How does a binder grip a surface where oily side chains and proline rings lie among charged arginines and lysines? It has to cover the nonpolar parts without leaving a buried charge unpaired. That is the problem posed by this site on a nuclear transport factor 2 family protein from Pseudomonadota.

Target sequence: MNNDLRAIEAVTWTYLNGLYEGDVAKLAHAFHPTSALTTAQEDGTIKIVPRDEWLKAVRERPSPKAAGMTRGDHILTIDMVGPTLALVKVKCQMPPRYFTDLLSFLKVESKWQIVQKVFMTEMGT

Starting nanobody (VHH): QLQLVESGGGLVQAGGSMRLSCAASRNEPLESMGWHRQAPGKQRELVAKIYDRITLYADSVKGRFTISRDNTKNTVYLQMNSLKVEDTAVYYCAAEADNGFKFYWGQGTQVTVSS

Predicted complex (target, then binder):
Amino acid sequence: MNNDLRAIEAVTWTYLNGLYEGDVAKLAHAFHPTSALTTAQEDGTIKIVPRDEWLKAVRERPSPKAAGMTRGDHILTIDMVGPTLALVKVKCQMPPRYFTDLLSFLKVESKWQIVQKVFMTEMGT
Amino acid sequence: QLQLVESGGGLVQAGGSMRLSCAASRNEPLESMGWHRQAPGKQRELVAKIYDRITLYADSVKGRFTISRDNTKNTVYLQMNSLKVEDTAVYYCAAEADNGFKFYWGQGTQVTVSS
């Protein structure tokens, strides 16, 4: 079994669980300090949110768990590129928002962390 | 800095009705507005939220509470009917902006339902 694959999957679930719980410590563990979240806005501009700004927002809002939101987390693919790079596609949700995340991972000093999240949001019912 | 100002709370008899209002101090684009409540010794919980035309309700209030929003005034309302003693709580207005990266709380308004 590939220990890197298990590590990447574990960090991905640390992210997904941290997101649902609003657990800033789990999110800070999963995301490298230099990481950012990037998405396109409706006006065509690109929004980039540094990790610590995102963590502040997570701390200040009610968590999906506290709001009673239904989870729908799925890891769709884990695409490893050599021993130190991976891309993970996930779906998750905070209804009525539904997300597709592309999580870029690097392995540095034997530790896998998310260094970038590029995502899109779809509105549902 | 944007402020949310609640009004309309107070004392009401069980079975009665009450309407809460919350207005934003500036006309900032808000993606959602809603209401949370906190009873003594309990965690703050979602009551109702409105995103554009989509509404979400806690199961405990479905059919009794109705959320609505006037986007021209950045104002949200909560119509509470068939009130129960269990609905007694501080009710907090909430709003989200900036793709969910900004979140605002009001100071809260007390709702007390007497038996």
């Amino acid at each position: 079994m590939n220990n890197d694959l298990r590590a990447i999957e574990a960090v991905t679930w640390t992210y997904l669980n941290g997101l649902y719980e609003g657990d800033v410590a789990k999110l800070a563990h999963a995301f490298h300090p230099t990481s950012a979240l990037t998405t396109a806005q409706e006006d065509g501009t690109i929004k980039i949110v540094p990790r610590d700004e995102w963590l502040k927002a997570v701390r200040e809002r009610p968590s999906p768990k506290a709001a009673g939101m239904t989870r729908g987390d799925h890891i769709l693919t884990i695409d490893m590129v050599g021993p130190t790079l991976a891309l993970v596609k996930v779906k998750c949700q905070m209804p009525p928002r539904y997300f597709t995340d592309l999580l870029s991972f690097l392995k540095v000093e034997s530790k896998w962390q998310i260094v970038q999240k590029v995502f899109m949001t779809e509105m549902g019912t | 800095q944007l402020q949310l100002v609640e009004s309309g709370g107070g004392l009401v008899q069980a079975g009665g009705s009450m309407r809460l209002s919350c207005a934003a101090s500036r006309n900032e684009p808000l993606e959602s507005m809603g209401w949370h409540r906190q009873a003594p010794g309990k965690q703050r919980e979602l009551v109702a939220k409105i995103y554009d035309r989509i509404t979400l309700y806690a199961d405990s209030v479905k059919g009794r509470f109705t959320i609505s929003r006037d986007n021209t005034k950045n104002t949200v309302y909560l119509q509470m009917n068939s009130l129960k003693v269990e609905d007694t709580a501080v009710y907090y207005c909430a709003a989200e902006a900036d793709n969910g990266f900004k979140f605002y709380w009001g100071q809260g308004t007390q709702v007390t339902v007497s038996s």

Numbering is sequential along each chain and follows no antibody scheme. All structures and outcomes here are computed predictions, not measurements. Each round makes one or more replacements in the running best, initially the starting nanobody.

What happens with F103S, in the binder's CDR3 loop?

Result: predicted binding is much weaker. F103 lies against target R61 and P62, and with serine the binder finds no reliable placement. A small polar side chain probably cannot cover the proline and the arginine's hydrocarbon stem. The starting design stays.

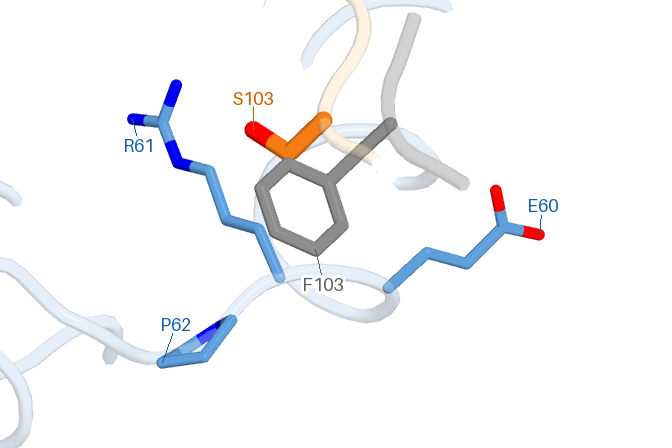
F103S near target E60, R61 and P62, with the old side chain gray, the new one orange and target residues blue. The close-ups each come from a single predicted structure, whose polar contacts are dashed; the text counts only contacts that most of the models share.

How do Y51H in CDR2 and N99L in CDR3 fare together?

Result: predicted binding is stronger, and this becomes the running best. Y51 touches target P96, R97 and M123, whereas histidine keeps only M123. L99 trades a hydrogen bond to target Q41 for packing against Q41 and K47. Binder I54 also gains target M123, and binder L56 gains target P95 and P96. Added nonpolar contact may explain the gain, but neither replacement can be credited alone.

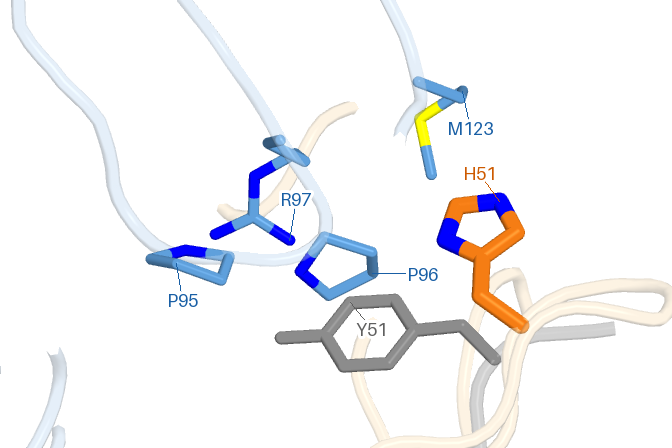
Y51H beside target P95, P96, R97 and M123.

What about L56I in CDR2 with F103R?

Result: the variant is a far poorer predicted binder and is dropped. L56 rests on target P95 and P96, and F103 on target R61 and P62, but the new complex is too uncertain to show what replaces those contacts.

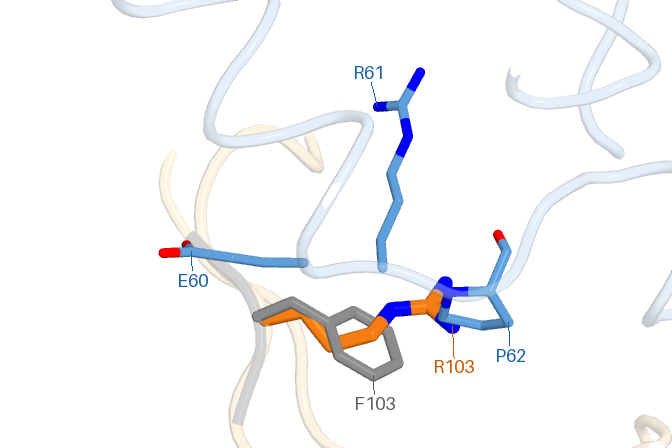
F103R laid onto the earlier design's pose, near target E60, R61 and P62.

What follows from E96W and L99N, both in CDR3?

Result: the calculation disfavors the pair, so the running best stands. Binder E96 forms a salt bridge with target R97, while tryptophan only grazes R97 and P62. Asparagine gives up leucine's packing on target Q41 and K47 for faint contact with T39 and R97. Either loss could matter.

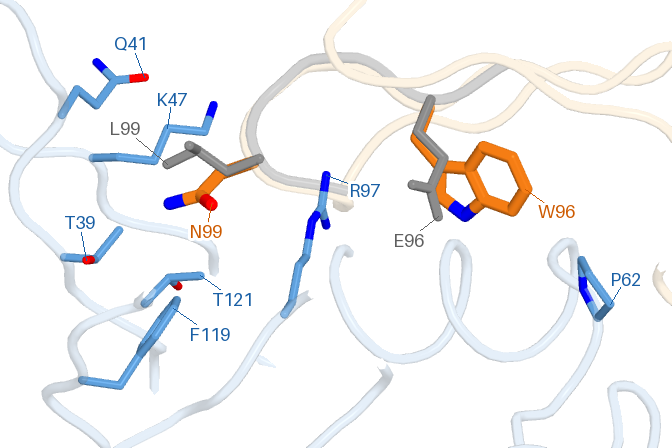
L99N and E96W among target T39, Q41, K47, P62 and R97.

How does L99Y do on its own?

Result: predicted binding is weaker, and leucine stays. Tyrosine still lies against target Q41 and adds a hydrogen bond to the backbone of target E42, but loses K47. A new hydrogen bond need not be a net gain, perhaps because both partners must first shed water.

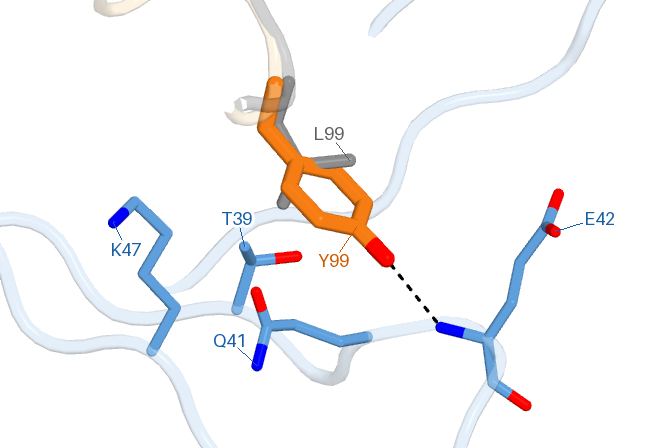
L99Y near target T39, Q41, E42 and K47.

What does T55K in CDR2 do?

Result: this is a better predicted binder and becomes the running best. Neither side chain holds a lasting contact with the target. Elsewhere, binder H51 gains target P96, while binder I54 loses target M123 and binder L99 loses its packing on target K47. These shifts do not explain the improvement.

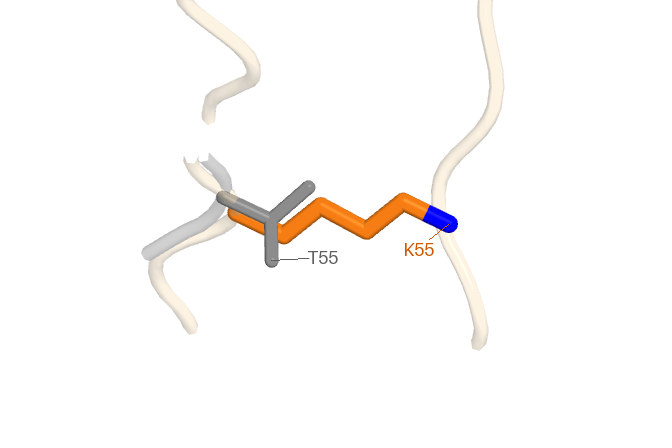
T55K, with no target residue close enough to draw.

What if CDR3 takes E96L, L99V and F103R at once?

Result: the calculation strongly disfavors the trio, and none is kept. No dependable bound arrangement emerges. Leucine cannot make E96's salt bridge to target R97, and the ring covering target R61 and P62 is gone. L99 has only glancing contacts by now, but the three effects cannot be separated.

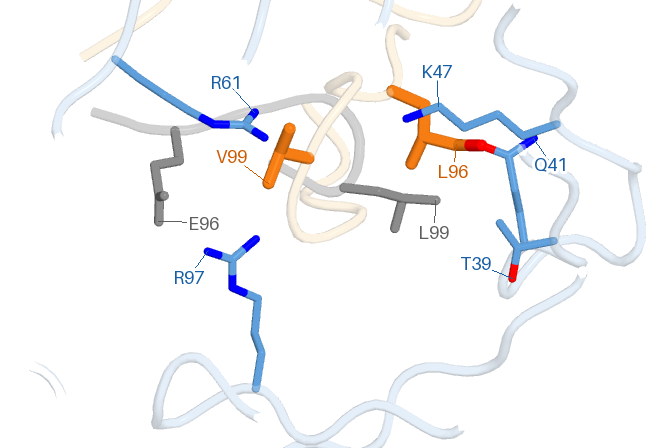
L99V and E96L with target T39, Q41, K47, R61 and R97.

How does the design respond to P29K in CDR1?

Result: it is expected to be a stronger binder, and K29 is carried forward. Neither proline nor lysine steadily touches the target, so contacts offer no explanation. Removing proline frees the backbone, which might let the loop settle differently.

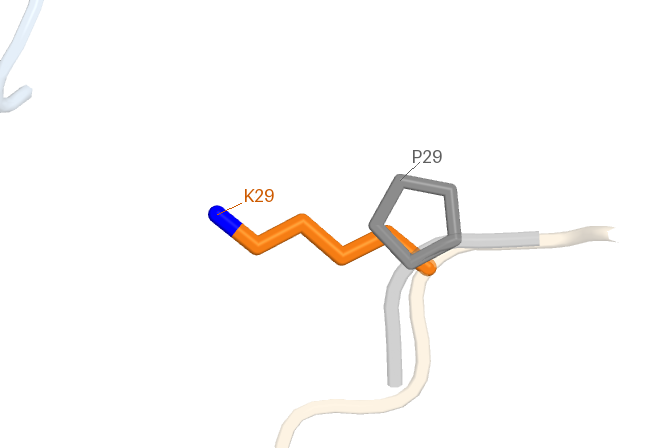
P29K, with no target residue near enough to be shown.

What does F103R do alone?

Result: predicted binding is far weaker, so F103 stays. The packing on target R61 and P62 gives way to a complex that cannot be placed with confidence. Arginine may be repelled by R61 and cover proline poorly. This replacement could by itself account for the two earlier losses that include it.

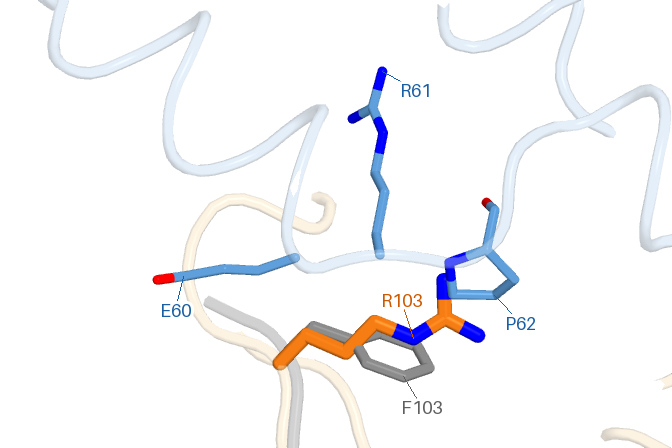
F103R superimposed on the earlier design's pose, beside target E60, R61 and P62.

What comes of D52G, I54Y and Y57F, all in CDR2?

Result: the calculation favors the set, and all three join the running best. Binder I54 reaches only target P96, whereas tyrosine spreads across P95, P96 and T125. Binder positions 52 and 57 make no steady contact before or after. The backbone of binder G100 gains a hydrogen bond to target R61, while binder L56 leaves the two prolines. Aromatic rings suit proline surfaces, so Y54 is a plausible contributor, though its effect is not isolated.

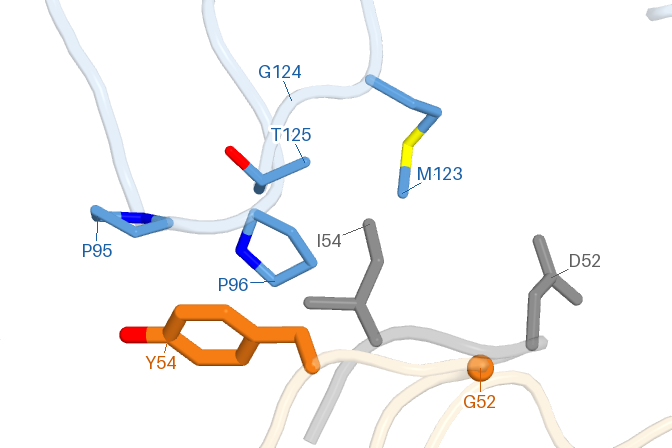
I54Y and D52G near target P95, P96, M123 and T125.

How does F103M compare?

Result: it is a poorer predicted binder and is set aside. Methionine lies against the same target residues, R61 and P62, and costs less than serine or arginine does. This suggests that nonpolar bulk does part of the job, and a flat, rigid ring does it better.

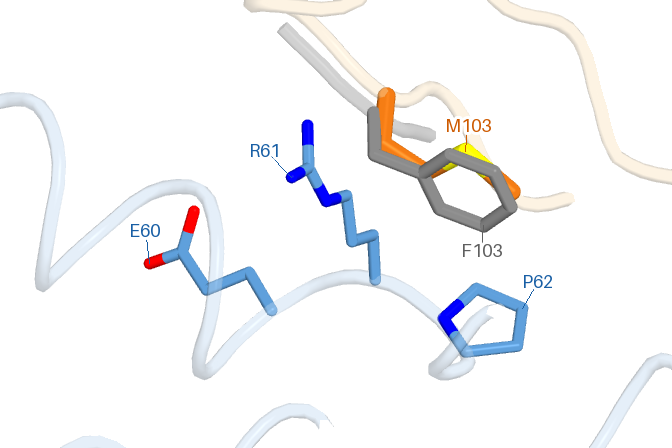
F103M beside target E60, R61 and P62.

What about E31R in CDR1 with F101S in CDR3?

Result: predicted binding is much weaker, and both are discarded. Binder E31 pairs with target R97, and F101 nestles among target L37, K47, V49, W54 and F119. The variant has no trustworthy pose. Reversing a charge beside R97 and emptying a largely hydrophobic pocket are both plausible causes.

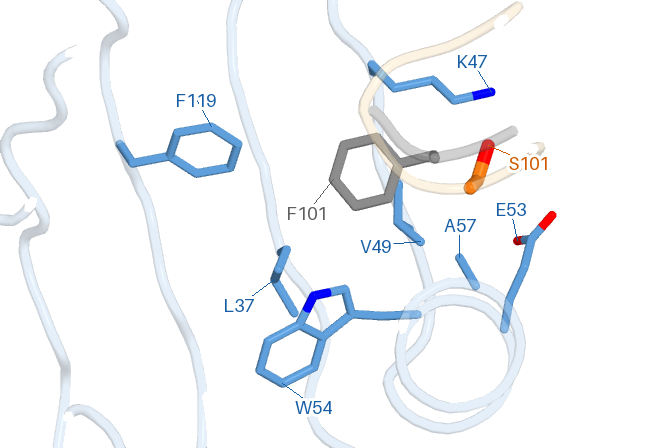
F101S among target L37, K47, V49, W54 and F119.

Where do H51M and E96Q lead?

Result: the variant is expected to be a weaker binder, leaving the running best unchanged. H51 by now touches target P96, R97 and M123, and methionine loses M123. Neutral Q96 merely brushes target R97. Binder E31 also loses its salt bridge to R97, and binder Y54 loses target T125. The missing charge pairs are a likely cause, although H51M may share the blame.

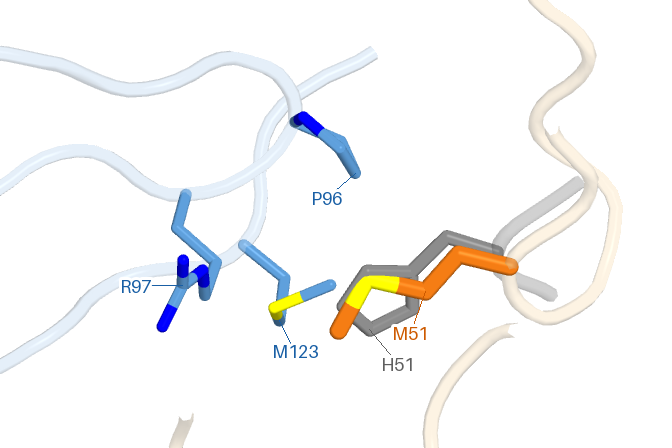
H51M beside target P96, R97 and M123.

How do H51D, F101V and F103I fare in combination?

Result: they are heavily disfavored by the calculation and go no further. The binder has no convincing placement, so new contacts cannot be read. Smaller branched side chains may underfill the pocket at target W54 and the surface at P62, while aspartate brings a charge near target P96 and M123.

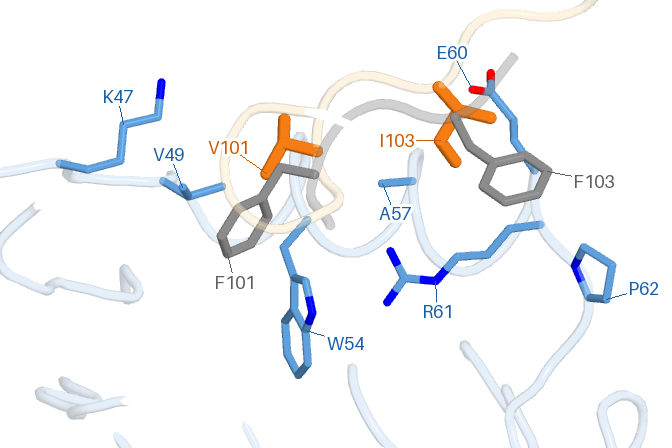
F101V and F103I with target K47, V49, W54, R61 and P62.

What is the effect of K29Y, L99H and F101W?

Result: predicted binding is weaker, and the running best holds. Binder position 29 loses a faint touch on target E42, and H99, like leucine, only skims the target. W101 meets the same five pocket residues as phenylalanine, but binder G100 loses its hydrogen bond to target R61. The larger ring may shift the loop, though any of the three could contribute.

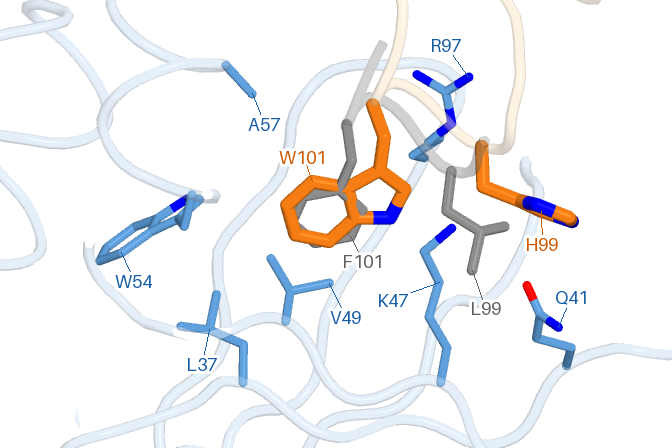
F101W and L99H among target L37, Q41, K47, V49, W54 and R97.

What does F101W do by itself?

Result: it gives a much poorer predicted binder, so F101 stays. Tryptophan keeps target L37, K47, V49 and W54 but loses F119, and binder E31 loses its salt bridge to target R97. Both tryptophan variants disturb a contact elsewhere, suggesting an awkward fit. The contacts do not clearly explain why the single replacement costs more than the trio.

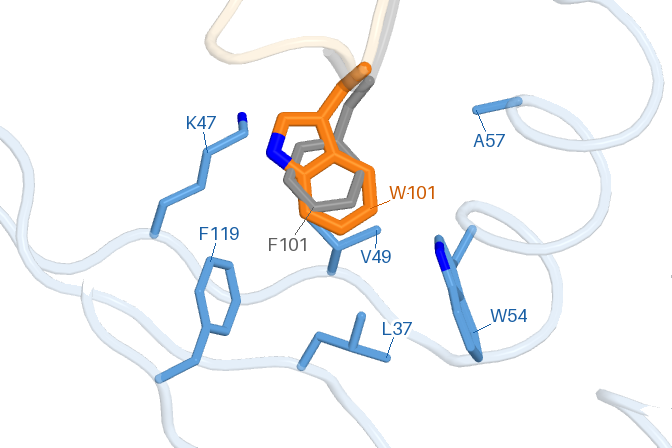
F101W among target L37, K47, V49, W54 and F119.

The overall best carries P29K, Y51H, D52G, I54Y, T55K, Y57F and N99L, and its predicted binding is much stronger than that of the start.

Final sequence: QLQLVESGGGLVQAGGSMRLSCAASRNEKLESMGWHRQAPGKQRELVAKIHGRYKLFADSVKGRFTISRDNTKNTVYLQMNSLKVEDTAVYYCAAEADLGFKFYWGQGTQVTVSS

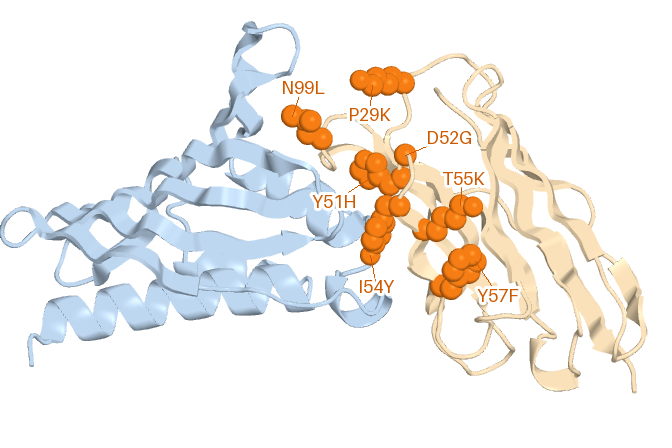
The whole final complex, with the target pale blue, the binder pale orange and side chains that differ from the start as orange spheres.

The predictions favor a binder built around two CDR3 phenylalanines: F101 in the pocket of target L37, K47, V49, W54 and F119, and F103 over target R61 and P62. Acidic side chains meet the target's positive charges, with binder E31 and E96 pairing with R97 and binder D98 with K47. In CDR2, the rings of H51 and Y54 cover the patch around target P95, P96 and M123. The binder's framework adds H36 and W105 on target P62 and L46 on target A67, though these, like D98, are never varied.

At the margins, the calculation favors lysine at binder positions 29 and 55, for reasons the contacts leave open, and leucine over tyrosine at 99. It disfavors tryptophan at 101 and serine, arginine or, less severely, methionine at 103. Shrinking 101 or removing the acid at 31 or 96 also looks unfavorable, although those replacements appear only alongside others.